Client: The target is a type II toxin-antitoxin system HicB family antitoxin from Vagococcus: MLKTYLAVIQEGEEGGYTVYFPDVENAYTEGDTIEETMANAQEVLGVMLAYRIEAKEPFPTQSSMVAIHDSLKPNEFAALIQVDVSQYLRASTVVKKAVTIPDWLIKRAEKEGIDLSGTLVEALKEKLGV

The starting nanobody is: EVQLVESGGGLVQAGGSLRLFCAASGFSLSNLLVAWLRQAPGKRREWVALIQRDGRTYYADSVKDRFTISRDNAKNTVSLQMNSLKPEDTAIYFCARFARGEGFLWGQGTQVTVSS

The predicted pose of the binder on its target:
Amino acid sequence: MLKTYLAVIQEGEEGGYTVYFPDVENAYTEGDTIEETMANAQEVLGVMLAYRIEAKEPFPTQSSMVAIHDSLKPNEFAALIQVDVSQYLRASTVVKKAVTIPDWLIKRAEKEGIDLSGTLVEALKEKLGV
Amino acid sequence: EVQLVESGGGLVQAGGSLRLFCAASGFSLSNLLVAWLRQAPGKRREWVALIQRDGRTYYADSVKDRFTISRDNAKNTVSLQMNSLKPEDTAIYFCARFARGEGFLWGQGTQVTVSS
């Protein structure tokens, strides 16, 4: 499940970078190099979004990228940080559940070689916003 | 057995200090993201402090300059030094570690009560 948020990165006068996410509360980090800073930003974003799932809270709404860009200070720049939130979640134990599906749909899916379990998992992830 | 155990909570007067400890067993806390969160009665759980894999720290604005998170790899613990305590710091304090592919592991929490 890929999620993208805009980060604001502030360059320090003596080097180094600090990062916050306007739309993600408590998602702050820093780094000495840009590579370290970007890696830390991705990790903190992933951790904060995974926490939202555990707390049963919705993901934050993204603000307008233009609005964020227009509010940048002279020593700031914006970057899009993408994270796969599923990599920050606990691996699931699988269970069997019986489901009732129209006969014509099952026969058609089997003829086309569709993976029923995999399709259901993807559909549930989409419905749950994960 | 894999677990986190918090300790060091208690009753303290405003202006006082406490040090909380989070001890890990069954795994190493080194190179993991570890955080302290707290939950006051009737309120949402909030982030207090975290220490990243490389040792960098972050603090909520409400506790910045009063609280210090630190990691002791030799003892396999993370601690939270809480100074200049206020009644609004009263909460159950939870330690959590995050590991990629495993999610969060939580301790059972330790009560901190700050009396005026």
């Amino acid at each position: 499940m890929l999620k993208t948020y805009l980060a604001v990165i502030q360059e320090g006068e003596e080097g180094g970078y600090t990062v916050y996410f306007p739309d993600v509360e408590n998602a702050y980090t820093e780094g000495d190099t840009i590579e370290e800073t970007m890696a830390n930003a991705q990790e903190v974003l992933g951790v904060m979004l995974a926490y939202r799932i555990e707390a049963k809270e919705p993901f934050p709404t993204q603000s307008s990228m233009v609005a964020i860009h227009d509010s940048l200070k002279p020593n700031e720049f914006a970057a899009l940080i993408q994270v796969d939130v599923s990599q920050y979640l606990r691996a699931s134990t699988v269970v069997k559940k019986a489901v009732t599906i129209p006969d014509w749909l099952i026969k058609r899916a089997e003829k086309e070689g569709i993976d029923l379990s995999g399709t259901l998992v993807e559909a549930l992830k989409e419905k749950l916003g994960v | 057995e894999v677990q986190l155990v918090e300790s060091g909570g208690g009753l303290v007067q405003a202006g006082g200090s406490l040090r909380l400890f989070c001890a890990a067993s069954g795994f190493s806390l080194s190179n993991l993201l570890v955080a302290w969160l707290r939950q006051a009665p009737g309120k949402r759980r909030e982030w207090v402090a975290l220490i990243q894999r490389d040792g960098r720290t972050y603090y909520a604005d409400s506790v910045k300059d009063r609280f210090t998170i630190s990691r002791d790899n030799a003892k396999n613990t993370v601690s939270l030094q809480m100074n200049s305590l206020k009644p609004e710091d009263t909460a159950i304090y939870f330690c959590a570690r995050f590991a990629r592919g495993e999610g969060f592991l939580w301790g059972q929490g330790t009560q901190v009560t700050v009396s005026s």

Where does it sit?

Consultant: Against the target helix carrying Glu43, Val47 and Tyr51. CDR2 reaches the strand from Tyr28 to Gly31 and nearby acidic residues, while CDR3 lies along Gln87 to Ala91. Numbering is sequential along each chain, not an antibody scheme. All structures and binding outcomes here are computed, not measured.

Client: Is it correct that Gly103→Lys outperforms the starting design?

Consultant: Incorrect; it is predicted to underperform badly. This CDR3 glycine only grazes the target's Tyr88, Leu89 and Arg90, and with lysine no reliable pose emerges. The loop may need glycine's small size or flexibility.

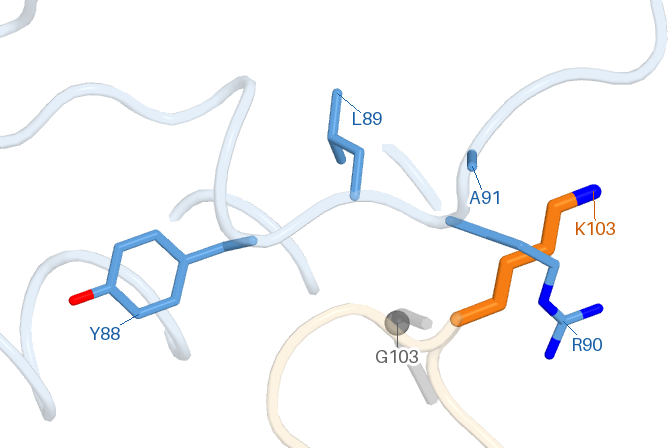
Gly103→Lys overlaid on the earlier pose near target Tyr88 to Ala91, with the old side chain gray, the new orange and target residues blue. Dashes in these pictures mark polar contacts in a single prediction; only those that persist from model to model count as bonds in the text.

Client: Could you check whether Leu33→Arg gives the target a stronger partner?

Consultant: No, a far weaker one is predicted. Leu33, in CDR1, rests against the target's Val47, while the arginine variant has no dependable placement. A charge probably suits that hydrophobic spot poorly.

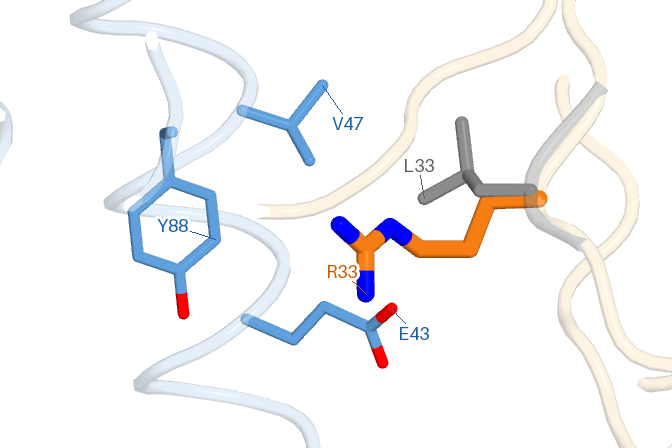
Leu33→Arg overlaid on the earlier pose near target Glu43, Val47 and Tyr88.

Client: What would you expect from Arg56→Leu/Thr57→Val/Phe104→His?

Consultant: Expect much weaker binding. In CDR2, Arg56 forms salt bridges with the target's Asp32 and Glu36, and Thr57 just brushes Glu30. In CDR3, Phe104 covers the target's Val47, Ala50, Tyr51 and Glu54. The variant's pose is uncertain. Losing either the charge pairing or the hydrophobic cover could hurt, but the effects can't be separated.

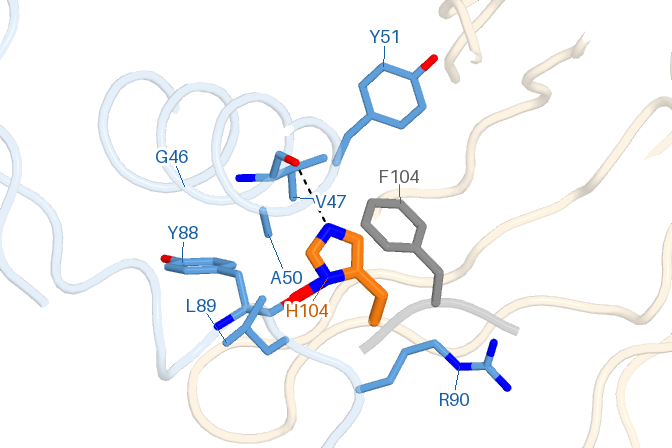
Phe104→His with target residues including Val47, Ala50 and Tyr51.

Client: I wonder whether Tyr58→Phe makes this a weaker binder.

Consultant: Yes, weaker by prediction. Tyr58, in CDR2, lies against the target's Asn26 and Tyr28 and hydrogen-bonds to Asn26. Phenylalanine leaves the pose in doubt, and keeping the bulky ring without its hydroxyl may be a poor trade.

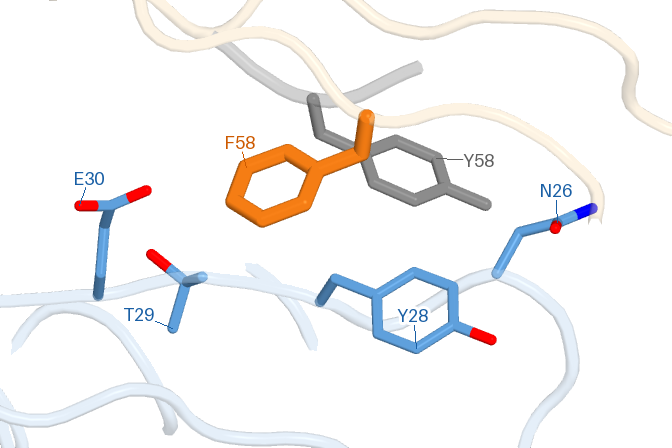
Tyr58→Phe beside target Asn26, Tyr28, Thr29 and Glu30.

Client: Judge Asp54→Ser: does binding drop?

Consultant: No, predicted binding climbs sharply. Asp54, in CDR2, holds a negative charge close to the target's Glu36. Serine is neutral and hydrogen-bonds to the target's Asn40. The binder's Gln52 and Arg53 also gain hydrogen bonds, to Asn40 and Glu43 respectively, so relieving the repulsion seems to let the loop settle. This becomes the best design so far.

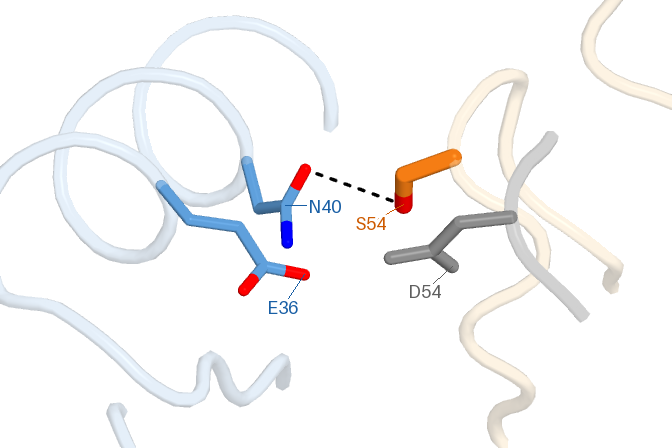
Asp54→Ser with target Glu36 and Asn40.

Client: Is it correct that Phe98→Gln outperforms that design?

Consultant: Incorrect; the prediction puts it far behind. Phe98, in CDR3, nestles against the target's Val47, Ala50 and Tyr88, and glutamine yields no trustworthy pose. In this setting, the ring's hydrophobic contact appears hard to spare.

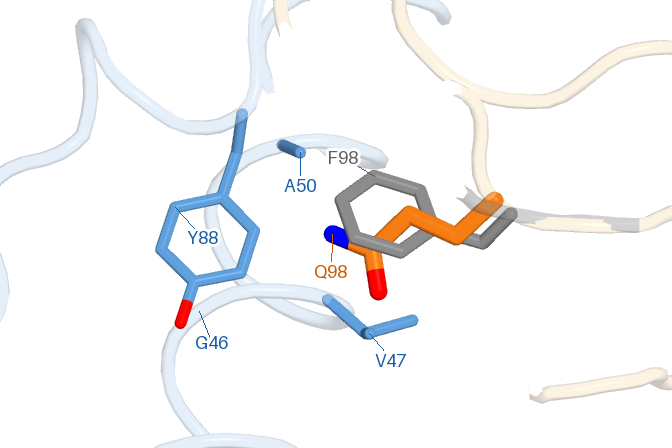
Phe98→Gln overlaid on the earlier pose near target Val47, Ala50 and Tyr88.

Client: Could you check whether Tyr58→Ile makes a stronger partner?

Consultant: No, an equivalent one in the model. Isoleucine keeps contact with the target's Tyr28 but loses Asn26, while the binder's Tyr59 gains a backbone hydrogen bond to Tyr28. These changes may cancel out. The Asp54→Ser design stays ahead.

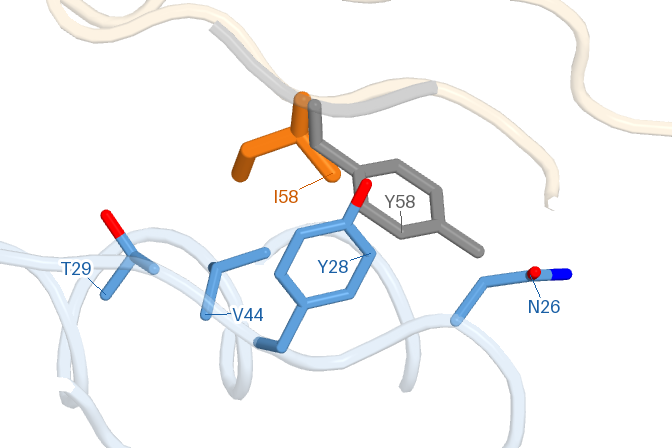
Tyr58→Ile with target Asn26, Tyr28, Thr29 and Val44.

Client: What would you expect from Leu33→Tyr/Arg56→Gln/Gly101→Tyr?

Consultant: Expect weaker binding. Tyr33 keeps the target's Val47 but loses Glu43. Gln56 hydrogen-bonds to the backbone of Glu30, giving up arginine's salt bridges with Glu30, Asp32 and Glu36. Tyr101, in CDR3, retains the backbone pairing with Gln87 and adds Ala91. The lost salt bridges are a plausible cause, though no mutation is isolated.

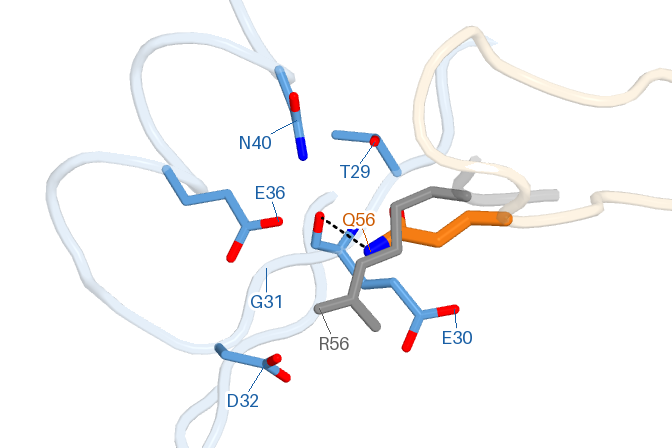
Arg56→Gln with target residues including Glu30, Asp32 and Glu36.

Client: Can you tell me if Leu105→Ala weakens the binder?

Consultant: Yes, it is predicted to be much weaker. Neither residue at this CDR3 position touches the target steadily, so direct contacts don't explain it. Elsewhere, the binder's Trp47 loses contact with the target's Val47, and Phe98 with Ala50. Leucine may support the loop's shape.

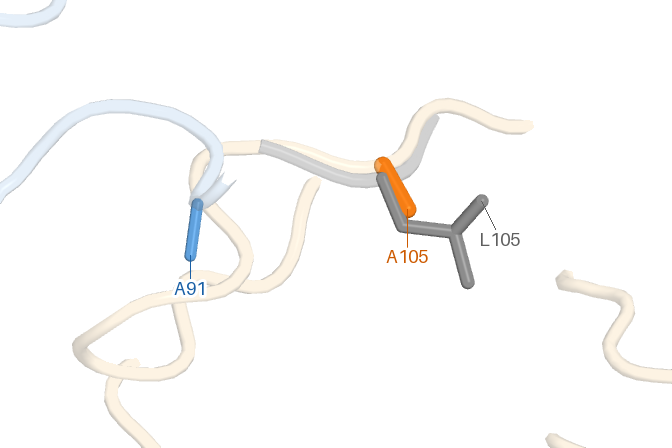
Leu105→Ala near target Ala91.

Client: Judge Gly103→Val: does binding drop?

Consultant: Yes, computed binding drops steeply. Glycine's light contact with the target's Tyr88 to Arg90 gives way to an unresolved pose. Valine is uncharged, which suggests a problem of space or backbone shape.

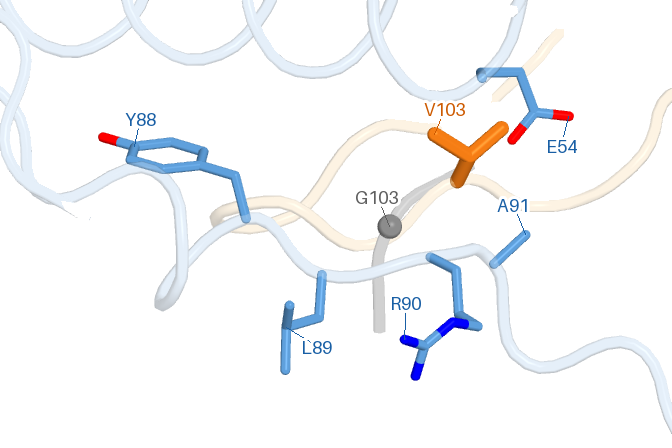
Gly103→Val overlaid on the earlier pose near target Glu54 and Tyr88 to Ala91.

Client: Is it correct that Gln52→Tyr outperforms the best design so far?

Consultant: Incorrect; it is modelled as far worse. Gln52, in CDR2, hydrogen-bonds to the target's Thr29, Glu43 and the backbone of Asn40. Tyrosine instead touches Val44 and bonds to the backbone of Tyr28, while the binder's Leu33 and Arg53 lose contacts with Glu43. A rigid ring probably can't replace an amide that both donates and accepts hydrogen bonds in this pocket.

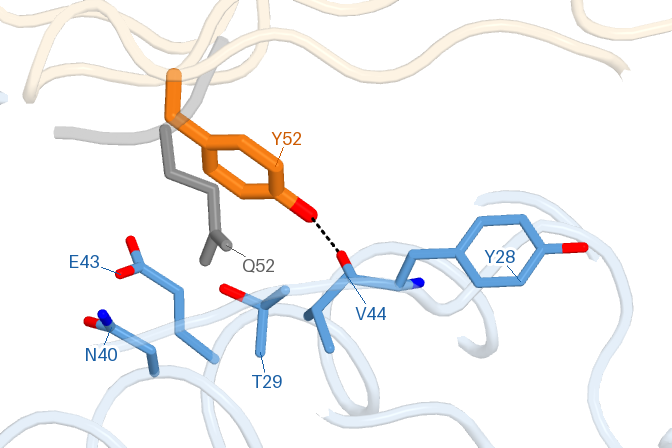
Gln52→Tyr among target Tyr28, Thr29, Asn40, Glu43 and Val44.

Client: Could you check whether Tyr58→Pro makes a stronger partner?

Consultant: Yes, a stronger one is predicted. Proline gives up the target's Asn26 but stays against Tyr28. The backbones of the binder's Tyr59 and Ala60 now hydrogen-bond to Tyr28, and its Leu50 meets the target's Met48. As with isoleucine, a smaller residue seems to let the backbone approach, and proline may also hold it in shape. This is now the best design so far.

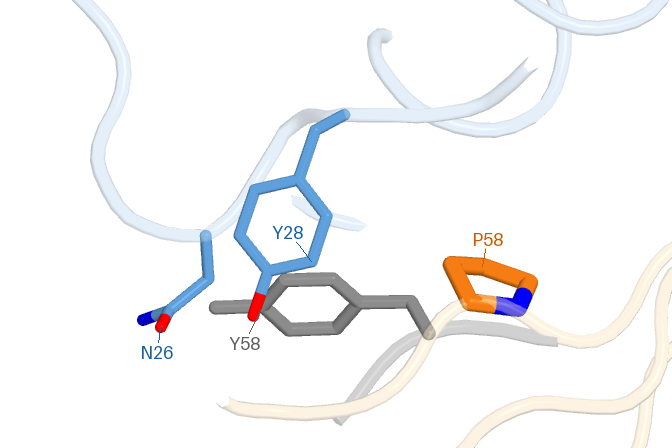
Tyr58→Pro beside target Asn26 and Tyr28.

Client: What would you expect from Asn31→Asp/Phe98→Gln/Arg100→Ile?

Consultant: Expect stronger binding. Position 31, in CDR1, has no stable target contact either way. Gln98 keeps phenylalanine's contacts with the target's Val47 and Tyr88 and adds a hydrogen bond to the Tyr88 backbone. In CDR3, Ile100 trades arginine's hydrogen bond to Gln87 for contact with Tyr88. Phe98→Gln alone fares badly on the earlier design, so its effect seems to depend on the accompanying mutations or Pro58. No single mutation earns the credit, and all three carry forward.

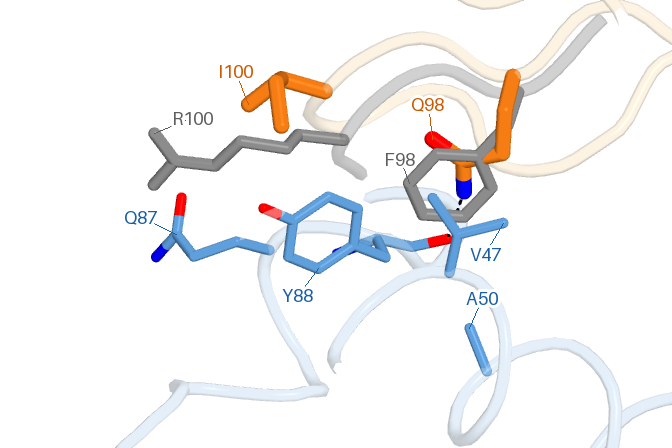
Phe98→Gln/Arg100→Ile with target Val47, Ala50, Gln87 and Tyr88.

Client: I wonder whether Gly103→Glu makes this a weaker binder.

Consultant: Yes, far weaker in the prediction. Glutamate only skims the target's Arg90, forming no salt bridge and losing glycine's light contact with Tyr88 and Leu89. The binder's framework Leu37 also loses the target's Tyr51. Positive, hydrophobic and negative replacements all fare poorly, which points to a need for glycine itself.

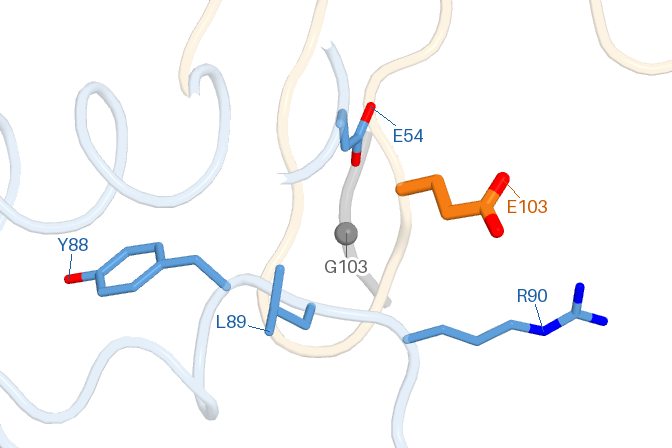
Gly103→Glu near target Glu54, Tyr88, Leu89 and Arg90.

Client: Judge Tyr59→Phe: does binding drop?

Consultant: No, predicted binding holds steady. This CDR2 residue bonds to the target's Tyr28 through its backbone before and after, so the hydroxyl appears dispensable. Tyr59 stays.

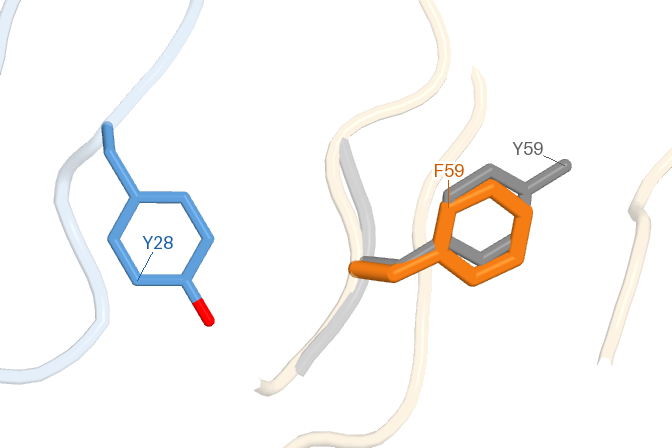
Tyr59→Phe beside target Tyr28.

Client: Is it correct that Phe104→Arg outperforms the best design so far?

Consultant: Incorrect; it is predicted to fall far short. Arginine forms a salt bridge with the target's Glu54 but abandons phenylalanine's contacts with Val47, Ala50 and Tyr51. The binder's Gln98 also loses Val47, and Ile100 loses Tyr88. The charge pair apparently can't repay the lost hydrophobic cover.

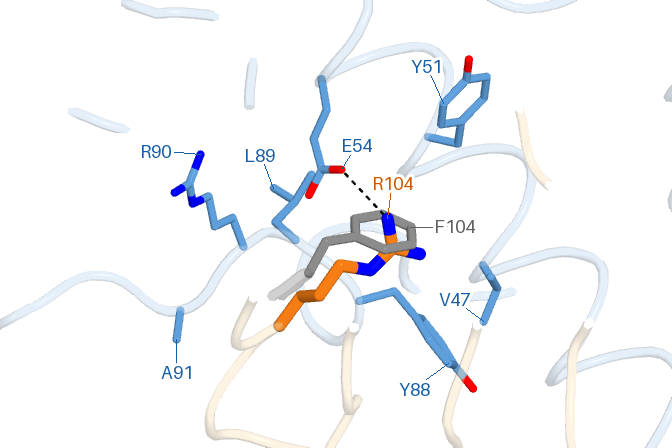
Phe104→Arg with target residues including Val47, Tyr51 and Glu54.

Client: Which design comes out best overall?

Consultant: The one carrying Asn31→Asp/Asp54→Ser/Tyr58→Pro/Phe98→Gln/Arg100→Ile. Its modelled interface is confident, and it is predicted to bind far better than the starting design.

Its sequence is: EVQLVESGGGLVQAGGSLRLFCAASGFSLSDLLVAWLRQAPGKRREWVALIQRSGRTPYADSVKDRFTISRDNAKNTVSLQMNSLKPEDTAIYFCARQAIGEGFLWGQGTQVTVSS

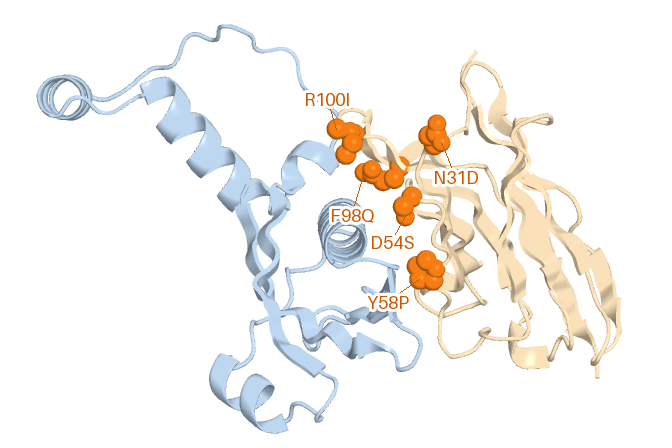
The final complex, with the target pale blue, the binder pale orange and side chains that differ from the start as orange spheres.

Client: So what does this target want from a binder?

Consultant: The predictions favor hydrophobic cover over the target's Val47, Met48, Ala50 and Tyr51, supplied by the binder's Leu33 and Phe104 together with Leu37, Trp47 and Trp106. Near the target's acidic Glu30, Asp32, Glu36 and Glu43, they favor polar partners: an amide at binder position 52, a small neutral residue at 54 and probably arginine at 56.

At the target's Tyr28, they favor proline at binder position 58, with the following backbone supplying hydrogen bonds. Around the target's Tyr88, Gln98 and Ile100 are favored as part of their combination with Asp31, alongside backbone pairing from Gly101.

They argue against a negative charge at binder position 54, arginine at 33 or 104, a bulky ring at 52, any side chain at 103, and trimming Leu105, even though it makes no steady contact with the target.